Mutating a minibinder against QueD

The target is the queuosine biosynthesis protein QueD from Cyanobacteriota.

Target sequence: MTQPAPYRQVKPANTQFAKAAPVRIFEYEISAGFTRMHYNPPLWLDIHPHDFRVTLHLESPCYATDLYGVDMVEAENLLKLAIADLPPVVNDSPDCPDGTTEQLCEYFAKIQFPDPEIRIKTVKVYECPERATILRLF

Starting binder: NSSDENEPLDVDLEEVSEVLGGNPRAKQAFDAMLAESDQITRGYFDILLEMASEDQRERLRAIAERSQ

The predicted pose of the binder on its target:
Amino acid sequence: MTQPAPYRQVKPANTQFAKAAPVRIFEYEISAGFTRMHYNPPLWLDIHPHDFRVTLHLESPCYATDLYGVDMVEAENLLKLAIADLPPVVNDSPDCPDGTTEQLCEYFAKIQFPDPEIRIKTVKVYECPERATILRLF
Amino acid sequence: NSSDENEPLDVDLEEVSEVLGGNPRAKQAFDAMLAESDQITRGYFDILLEMASEDQRERLRAIAERSQ
């Protein structure tokens, strides 16, 4: 798997003012919706649909010489790839055997960004517009 | 796009039910979808396509093409 190059390519290797080049910490949000079936054993074994939404709250430094700290299009694409890996019934994933939004949060928390300085701060999973589960990682 | 995903498909529901009859899990999903609405949206139909066997998927696509 090749790491995306765009924001690493724009970082200069050498700056005159390293001590005076402040690091800013930015937070970023990306979201995507997805429709899947699930069930919640042992209460009910009947599968039913939800229109889920997932929001990642990311944190990354942005150095004075960077164009941006996070390529948000790349981050959105990684989120969409993680969504695409979910089976039609989320319980068929080894990550989500009980079909809960807590398990979906943990699943999305495992997304690997190519830049290790990009950190997932929270994962929020809506099972409907009114109800969401939030996993805080730091 | 969310409007396309929520767009109802004008498909013969009895024909869909017959195609899925040999697939208990896909049939259960179909019945659960109809319990919420008397229509199947594109998003819901795409779930059924993914749950279907390859042969069933071909037949479901044919149903959608004839109806649209």

All structures and binding effects here are computed; none is measured.

1. E36F/Y44I/E50Q. Binder Glu36 rests on target Pro49, Tyr44 on target Thr35 and Pro49, and Glu50 on target Pro88. When introduced into this binder, the mutations are predicted to impair binding severely. The mutant cannot be placed reliably, so its contacts cannot show which change is responsible.

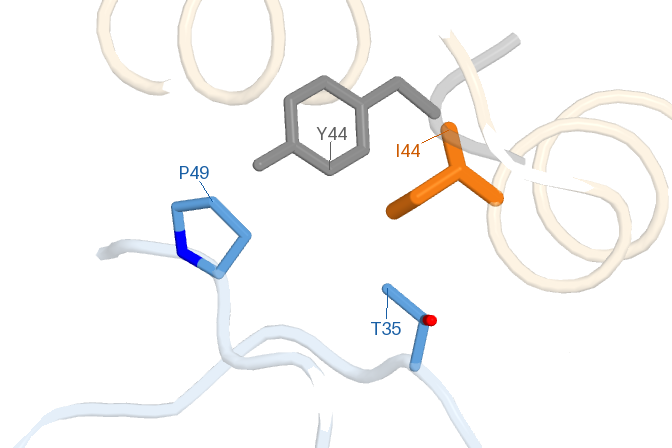
Y44I beside target Thr35 and Pro49, with the old side chain gray, the new one orange and target residues blue. Each close-up shows one of several predicted models, with close polar atoms joined by dashes; only those that persist from model to model count as bonds in the text.

2. Q28D/E36F. Binder Gln28 lies against target Ile47, and Glu36 against target Pro49. With both mutations in place, the binder roughly matches the parent in predicted binding, and neither is kept. The shorter Asp28 only grazes target Ile47, Phe36 still covers Pro49, and binder Met33 gains target Met37. These changes may offset each other.

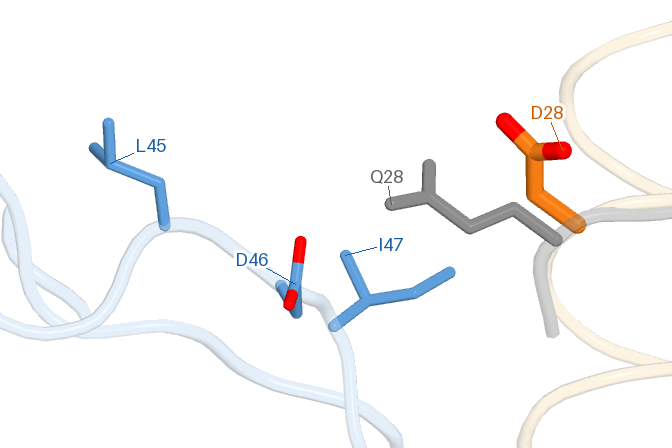
Q28D near target Leu45, Asp46 and Ile47.

3. R25K/I47M/M51I. Binder Arg25 contacts target Val89 and forms a salt bridge with target Asp92; binder Ile47 meets target Thr35 and Arg36, and Met51 meets target Pro88. For this mutant, predicted affinity falls far below the parent's. No dependable pose emerges. Charge and hydrophobic character are conserved, so side-chain shape probably matters somewhere among these positions.

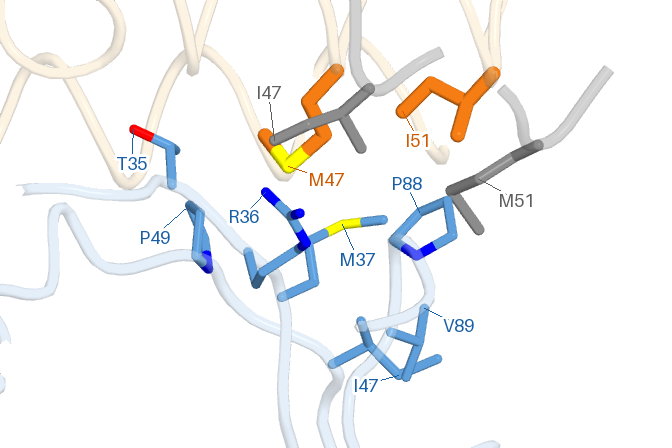
I47M and M51I with target Thr35, Arg36, Met37 and Pro88.

4. N6F/E50G. Binder Asn6, in the N-terminal loop, has no lasting contact, while Glu50 leans on target Pro88. The pair seems to leave predicted affinity intact and is not kept. Phe6 reaches target Gly33 and Asp51, while binder Glu5 meets target Phe34 and hydrogen-bonds to the target's Thr35 backbone. Gly50 nearly loses Pro88. The added contacts bring no clear net benefit.

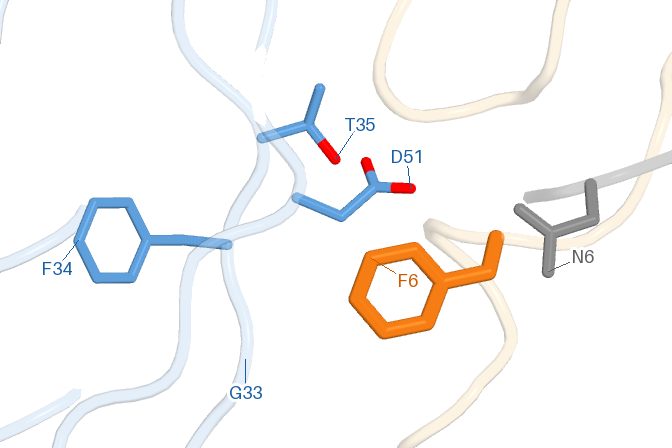
N6F beside target Gly33, Phe34, Thr35 and Asp51.

5. R25Y/A32Y/I47Y. Binder Arg25 engages target Val89 and Asp92, Ala32 skims target Met37 and Ile47 through Pro49, and binder Ile47 sits on target Thr35 and Arg36. As a result of these mutations, computed affinity decreases. The pose is uncertain; the tyrosines may crowd the interface, and Tyr25 cannot form a salt bridge.

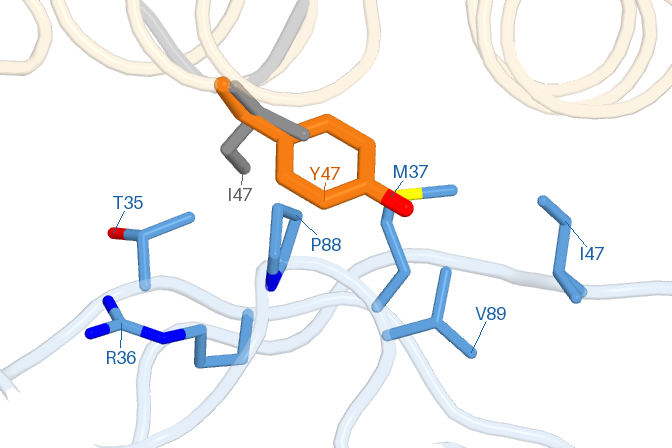
I47Y, overlaid on the parent's pose, near target Thr35, Arg36 and Met37.

6. R25Q/A29Q/E36R. Along the binder's second helix, Arg25 meets target Val89 and Asp92, Ala29 target Met37, and Glu36 target Pro49. When introduced together, the mutations greatly impair predicted binding. No reliable placement results. Losing the charge at position 25 or enlarging Ala29 could be responsible, but neither is isolated.

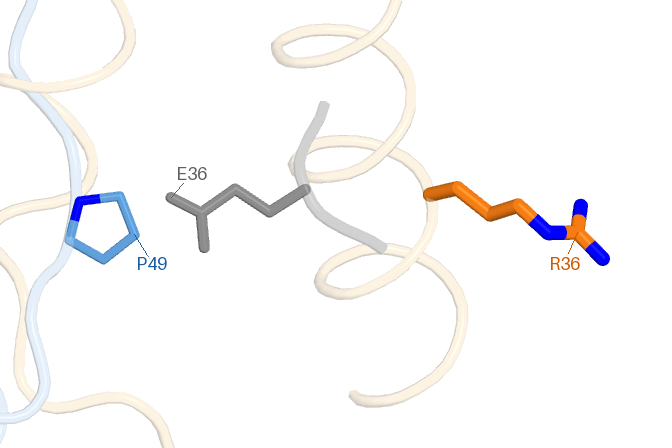
E36R, overlaid on the parent's pose, beside target Pro49.

7. E5P/N6F. In the binder's loop, Glu5 brushes target Thr35 and Asn6 has no steady partner. With this pair in place, the binder is predicted to outperform the parent, and replaces it. Phe6 lies across target Gly33, Phe34 and Asp51, while Pro5 makes only light contact. Binder Arg25 and Ala29 loosen from target Val89 and Met37, respectively. Since Phe6 brings no net gain in mutant 4, proline may help by stiffening the loop that presents the ring.

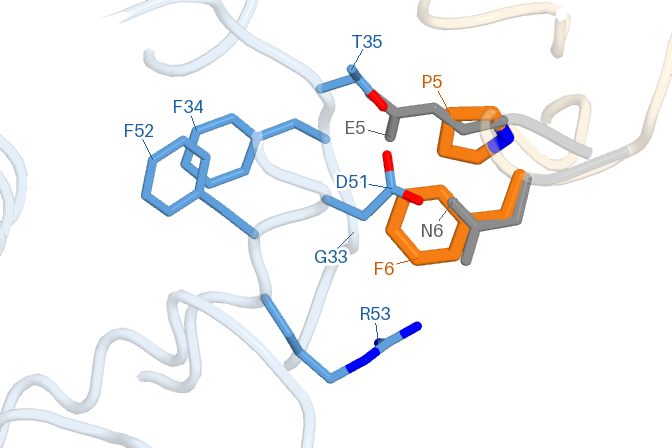
E5P and N6F, with the earlier binder overlaid on the mutant's pose, near target Gly33, Phe34, Thr35 and Asp51.

8. A29Q/Y44W/M51A. Binder Ala29 now grazes target Met37 and Ile47, Tyr44 covers target Thr35 and Pro49, and Met51 contacts target Pro88. For this mutant, modelled affinity falls steeply relative to the parent. Its pose is unresolved, leaving added bulk and lost methionine packing as possible causes.

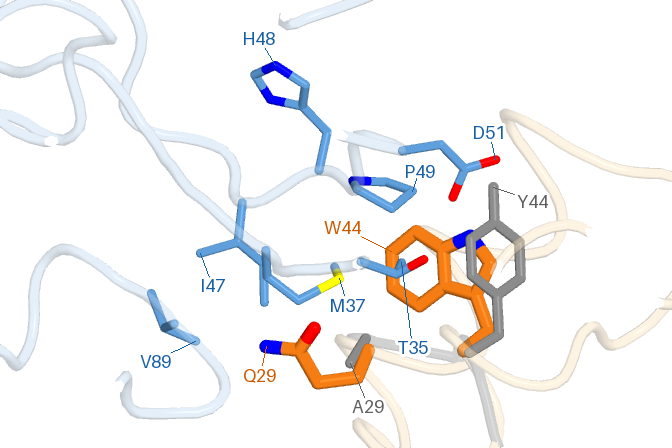
Y44W and A29Q, overlaid on the parent's pose, near target Thr35, Met37, Ile47 and Pro49.

9. F6N/E36Q. Binder Phe6 covers target Gly33, Phe34 and Asp51, and Glu36 touches target Pro49. The pair seems to diminish predicted affinity. Gln36 retains Pro49, and binder Arg25 and Ala29 recover their packing, but Asn6 scarcely reaches Asp51. The missing ring is the likelier cause.

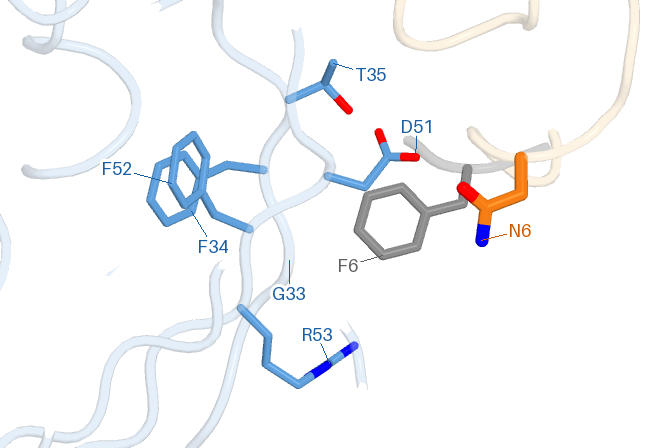
F6N beside target Gly33, Phe34 and Asp51.

10. E36R/Y44E. Binder Glu36 and Tyr44 both contact target Pro49, and Tyr44 also covers target Thr35. As a result of the mutations, predicted affinity increases, and this mutant becomes the parent. Binder Arg36 keeps Pro49 and adds a salt bridge to target Asp51, Glu44 makes only faint contact, and binder Ala29 regains target Met37. The new charge pair plausibly drives the gain, with other mutations perhaps masking it in mutant 6.

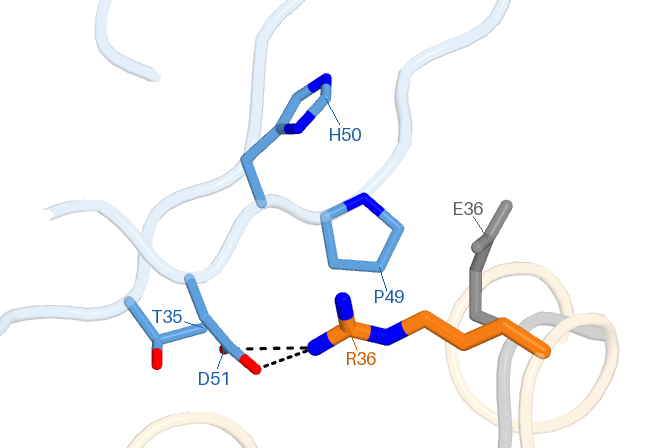
E36R with target Thr35, Pro49, His50 and Asp51.

11. F6N/R36Q. Binder Phe6 rests on target Gly33, Phe34 and Asp51, while binder Arg36 engages target Pro49 and Asp51. When introduced into the parent, these mutations sharply impair modelled binding. Asn6 merely brushes target Thr35 and Asp51, and Gln36 keeps Pro49 without the salt bridge. Weakening both holds around Asp51 probably explains the drop.

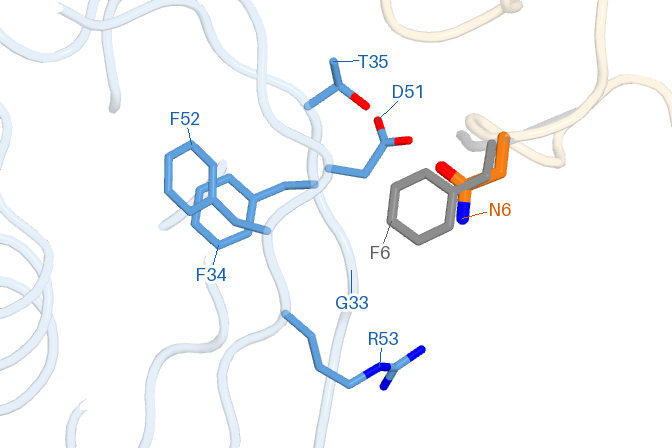
F6N near target Gly33, Phe34, Thr35 and Asp51.

12. I47V/S53D/D55E. Binder Ile47, in the third helix, contacts target Thr35, Arg36 and Met37; binder Ser53 and Asp55 have no stable contacts. With these mutations in place, the binder outperforms the parent in predicted binding, and all three carry forward. Val47 keeps Thr35 and Met37 but releases target Arg36, while Asp53 and Glu55 remain unengaged. Valine may fit more easily, though the contacts do not establish the cause.

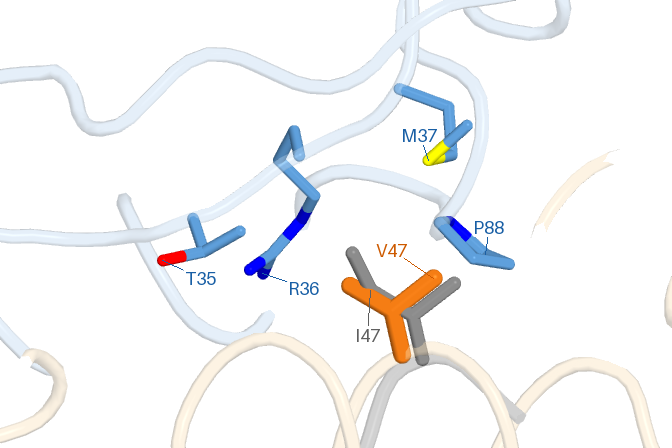
I47V with target Thr35, Arg36, Met37 and Pro88.

13. S3D/S67A. Ser3 and Ser67, near the binder's ends, make no sustained target contact. For this mutant, computed affinity stays about level, and the parent is retained. Neither replacement engages the target, which likely explains the indifference.

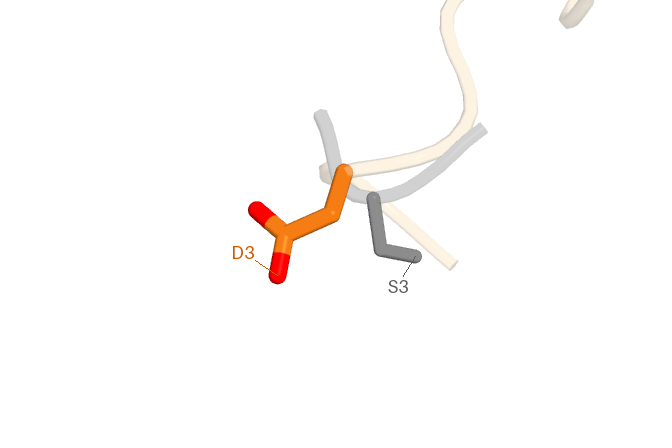
S3D, with no target residue near enough to draw.

14. F6Y/V47L. Binder Phe6 lies on target Gly33, Phe34 and Asp51, and Val47 on target Thr35 and Met37. The pair seems to diminish predicted affinity greatly. Tyr6 trades packing against Phe34 for hydrogen bonds to the target backbone at Phe34 and Phe52, and Leu47 adds target Arg36 and Pro88. These extra contacts do not explain the loss; burying a hydroxyl or accommodating leucine may be costly.

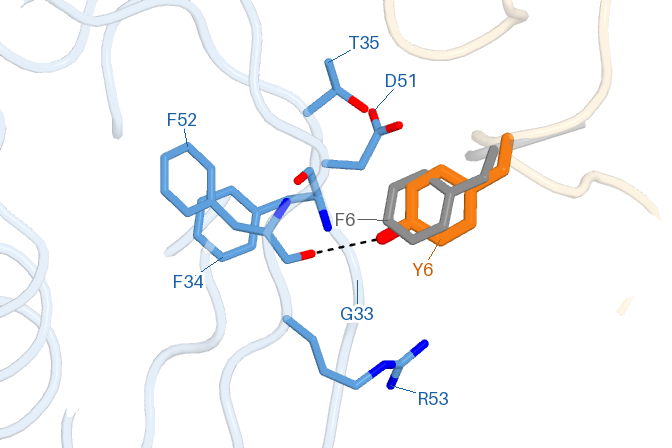
F6Y beside target Gly33, Phe34, Asp51 and Phe52.

15. R25I/G43H. Binder Arg25 holds target Val89 and Asp92, and Gly43 just reaches target Thr35. As a result of this pair, expected affinity decreases sharply. There is no trustworthy pose. Isoleucine cannot make the salt bridge and histidine may not fit where glycine does, so either could contribute.

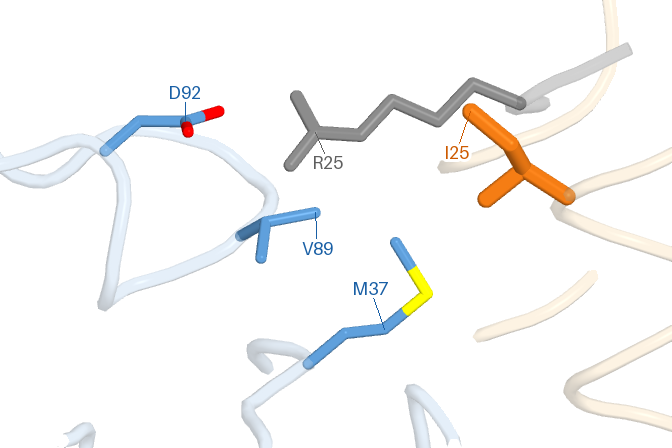
R25I near target Met37, Val89 and Asp92.

16. E14D/I40L. Binder Glu14, in the first helix, and Ile40, in a loop, have no regular target partners. When introduced, the mutations have essentially no predicted effect on binding and are not kept. Both positions remain unengaged, so conservative swaps probably matter little.

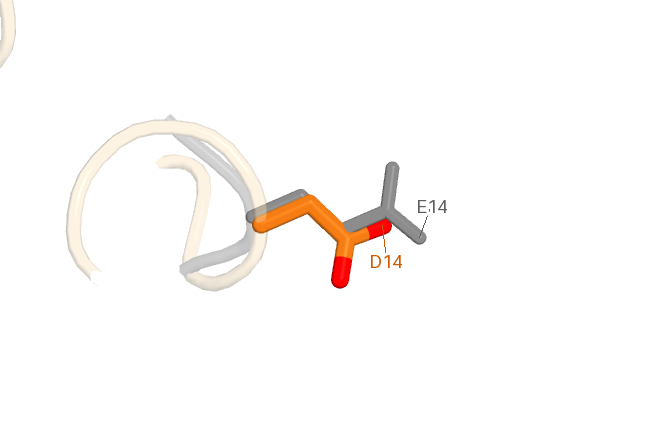
E14D, with no target residue within drawing range.

17. D10G/L34R/E50G. Of these binder residues, only Glu50 has a steady contact, with target Pro88. With the mutations in place, the binder is predicted to roughly match the parent, which stays. Gly10 and Arg34 find no partner and Gly50 hardly reaches Pro88, suggesting, as in mutant 4, that the Glu50 side chain is dispensable.

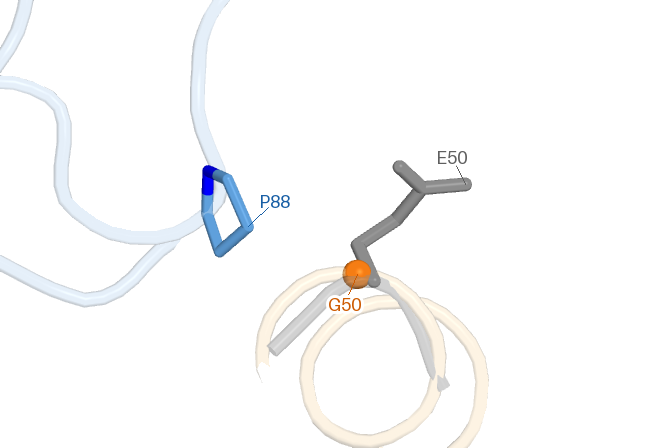
E50G beside target Pro88.

18. P5V/F6W/E50Q. Binder Pro5 now rests on target Gly33, Phe6 on target Gly33, Phe34 and Asp51, and Glu50 on target Pro88. For this mutant, predicted affinity falls below the parent's. Val5 touches only lightly, Trp6 exchanges target Phe34 for Phe52, and Gln50 keeps Pro88. A looser loop or an oversized ring may fit these strands less well.

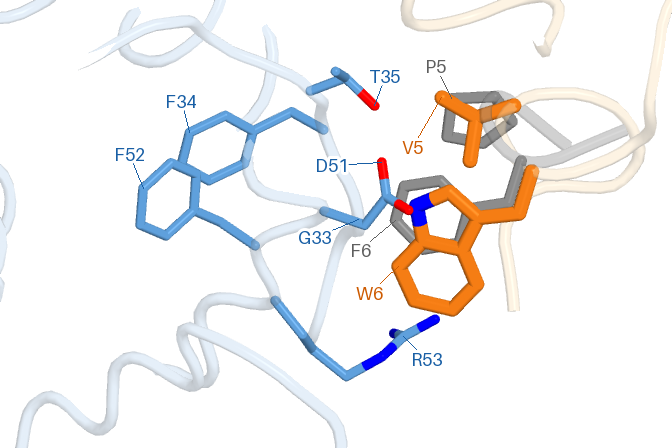
P5V and F6W near target Gly33, Phe34, Asp51 and Phe52.

19. A32L/E44Q. Binder Ala32 skims target Met37 and Ile47 through Pro49, and Glu44 grazes target Thr35 and Pro49. The pair seems to diminish computed affinity severely. Leu32 presses on target Ile47, Gln44 brushes Thr35, and binder Arg36 loses both Pro49 and its salt bridge to target Asp51. The larger leucine may wedge the second helix away.

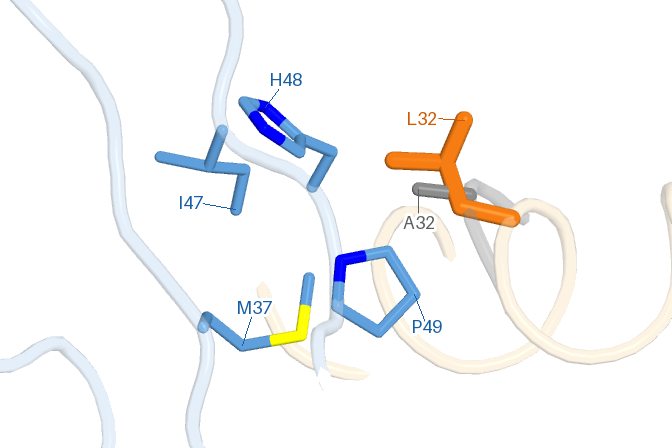
A32L with target Met37, Ile47, His48 and Pro49.

The best design is mutant 12, which carries E5P/N6F/E36R/Y44E/I47V/S53D/D55E and is predicted to bind far better than the starting binder.

Final sequence: NSSDPFEPLDVDLEEVSEVLGGNPRAKQAFDAMLARSDQITRGEFDVLLEMADEEQRERLRAIAERSQ

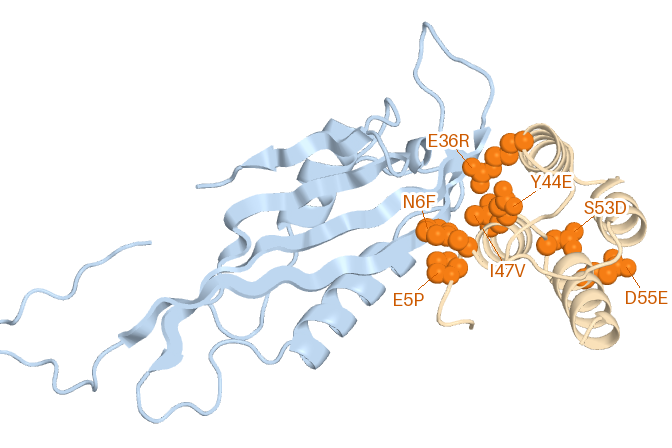
The final complex, with the target pale blue, the binder pale orange and side chains that differ from the start as orange spheres.

The predictions favor a binder with Pro5 and Phe6 together, laying a plain aromatic ring across target Gly33, Phe34 and Asp51. They also favor arginines on the second helix that both pack and pair with an acid: binder Arg36 with target Pro49 and Asp51, and binder Arg25 with target Val89 and Asp92. Binder Gln28, Ala29 and Met33 add contacts to target Ile47, Met37 and Pro49, respectively. On the third helix, a compact Val47 suits target Thr35 and Met37, and hydrophobic Met51 covers target Pro88, while binder position 50 appears tolerant.

The predictions argue against removing either arginine, replacing Phe6 with asparagine, tyrosine or tryptophan, or adding bulk at binder positions 29, 32, 43 and 47. Because the mutations come in groups, each single-position preference remains an inference.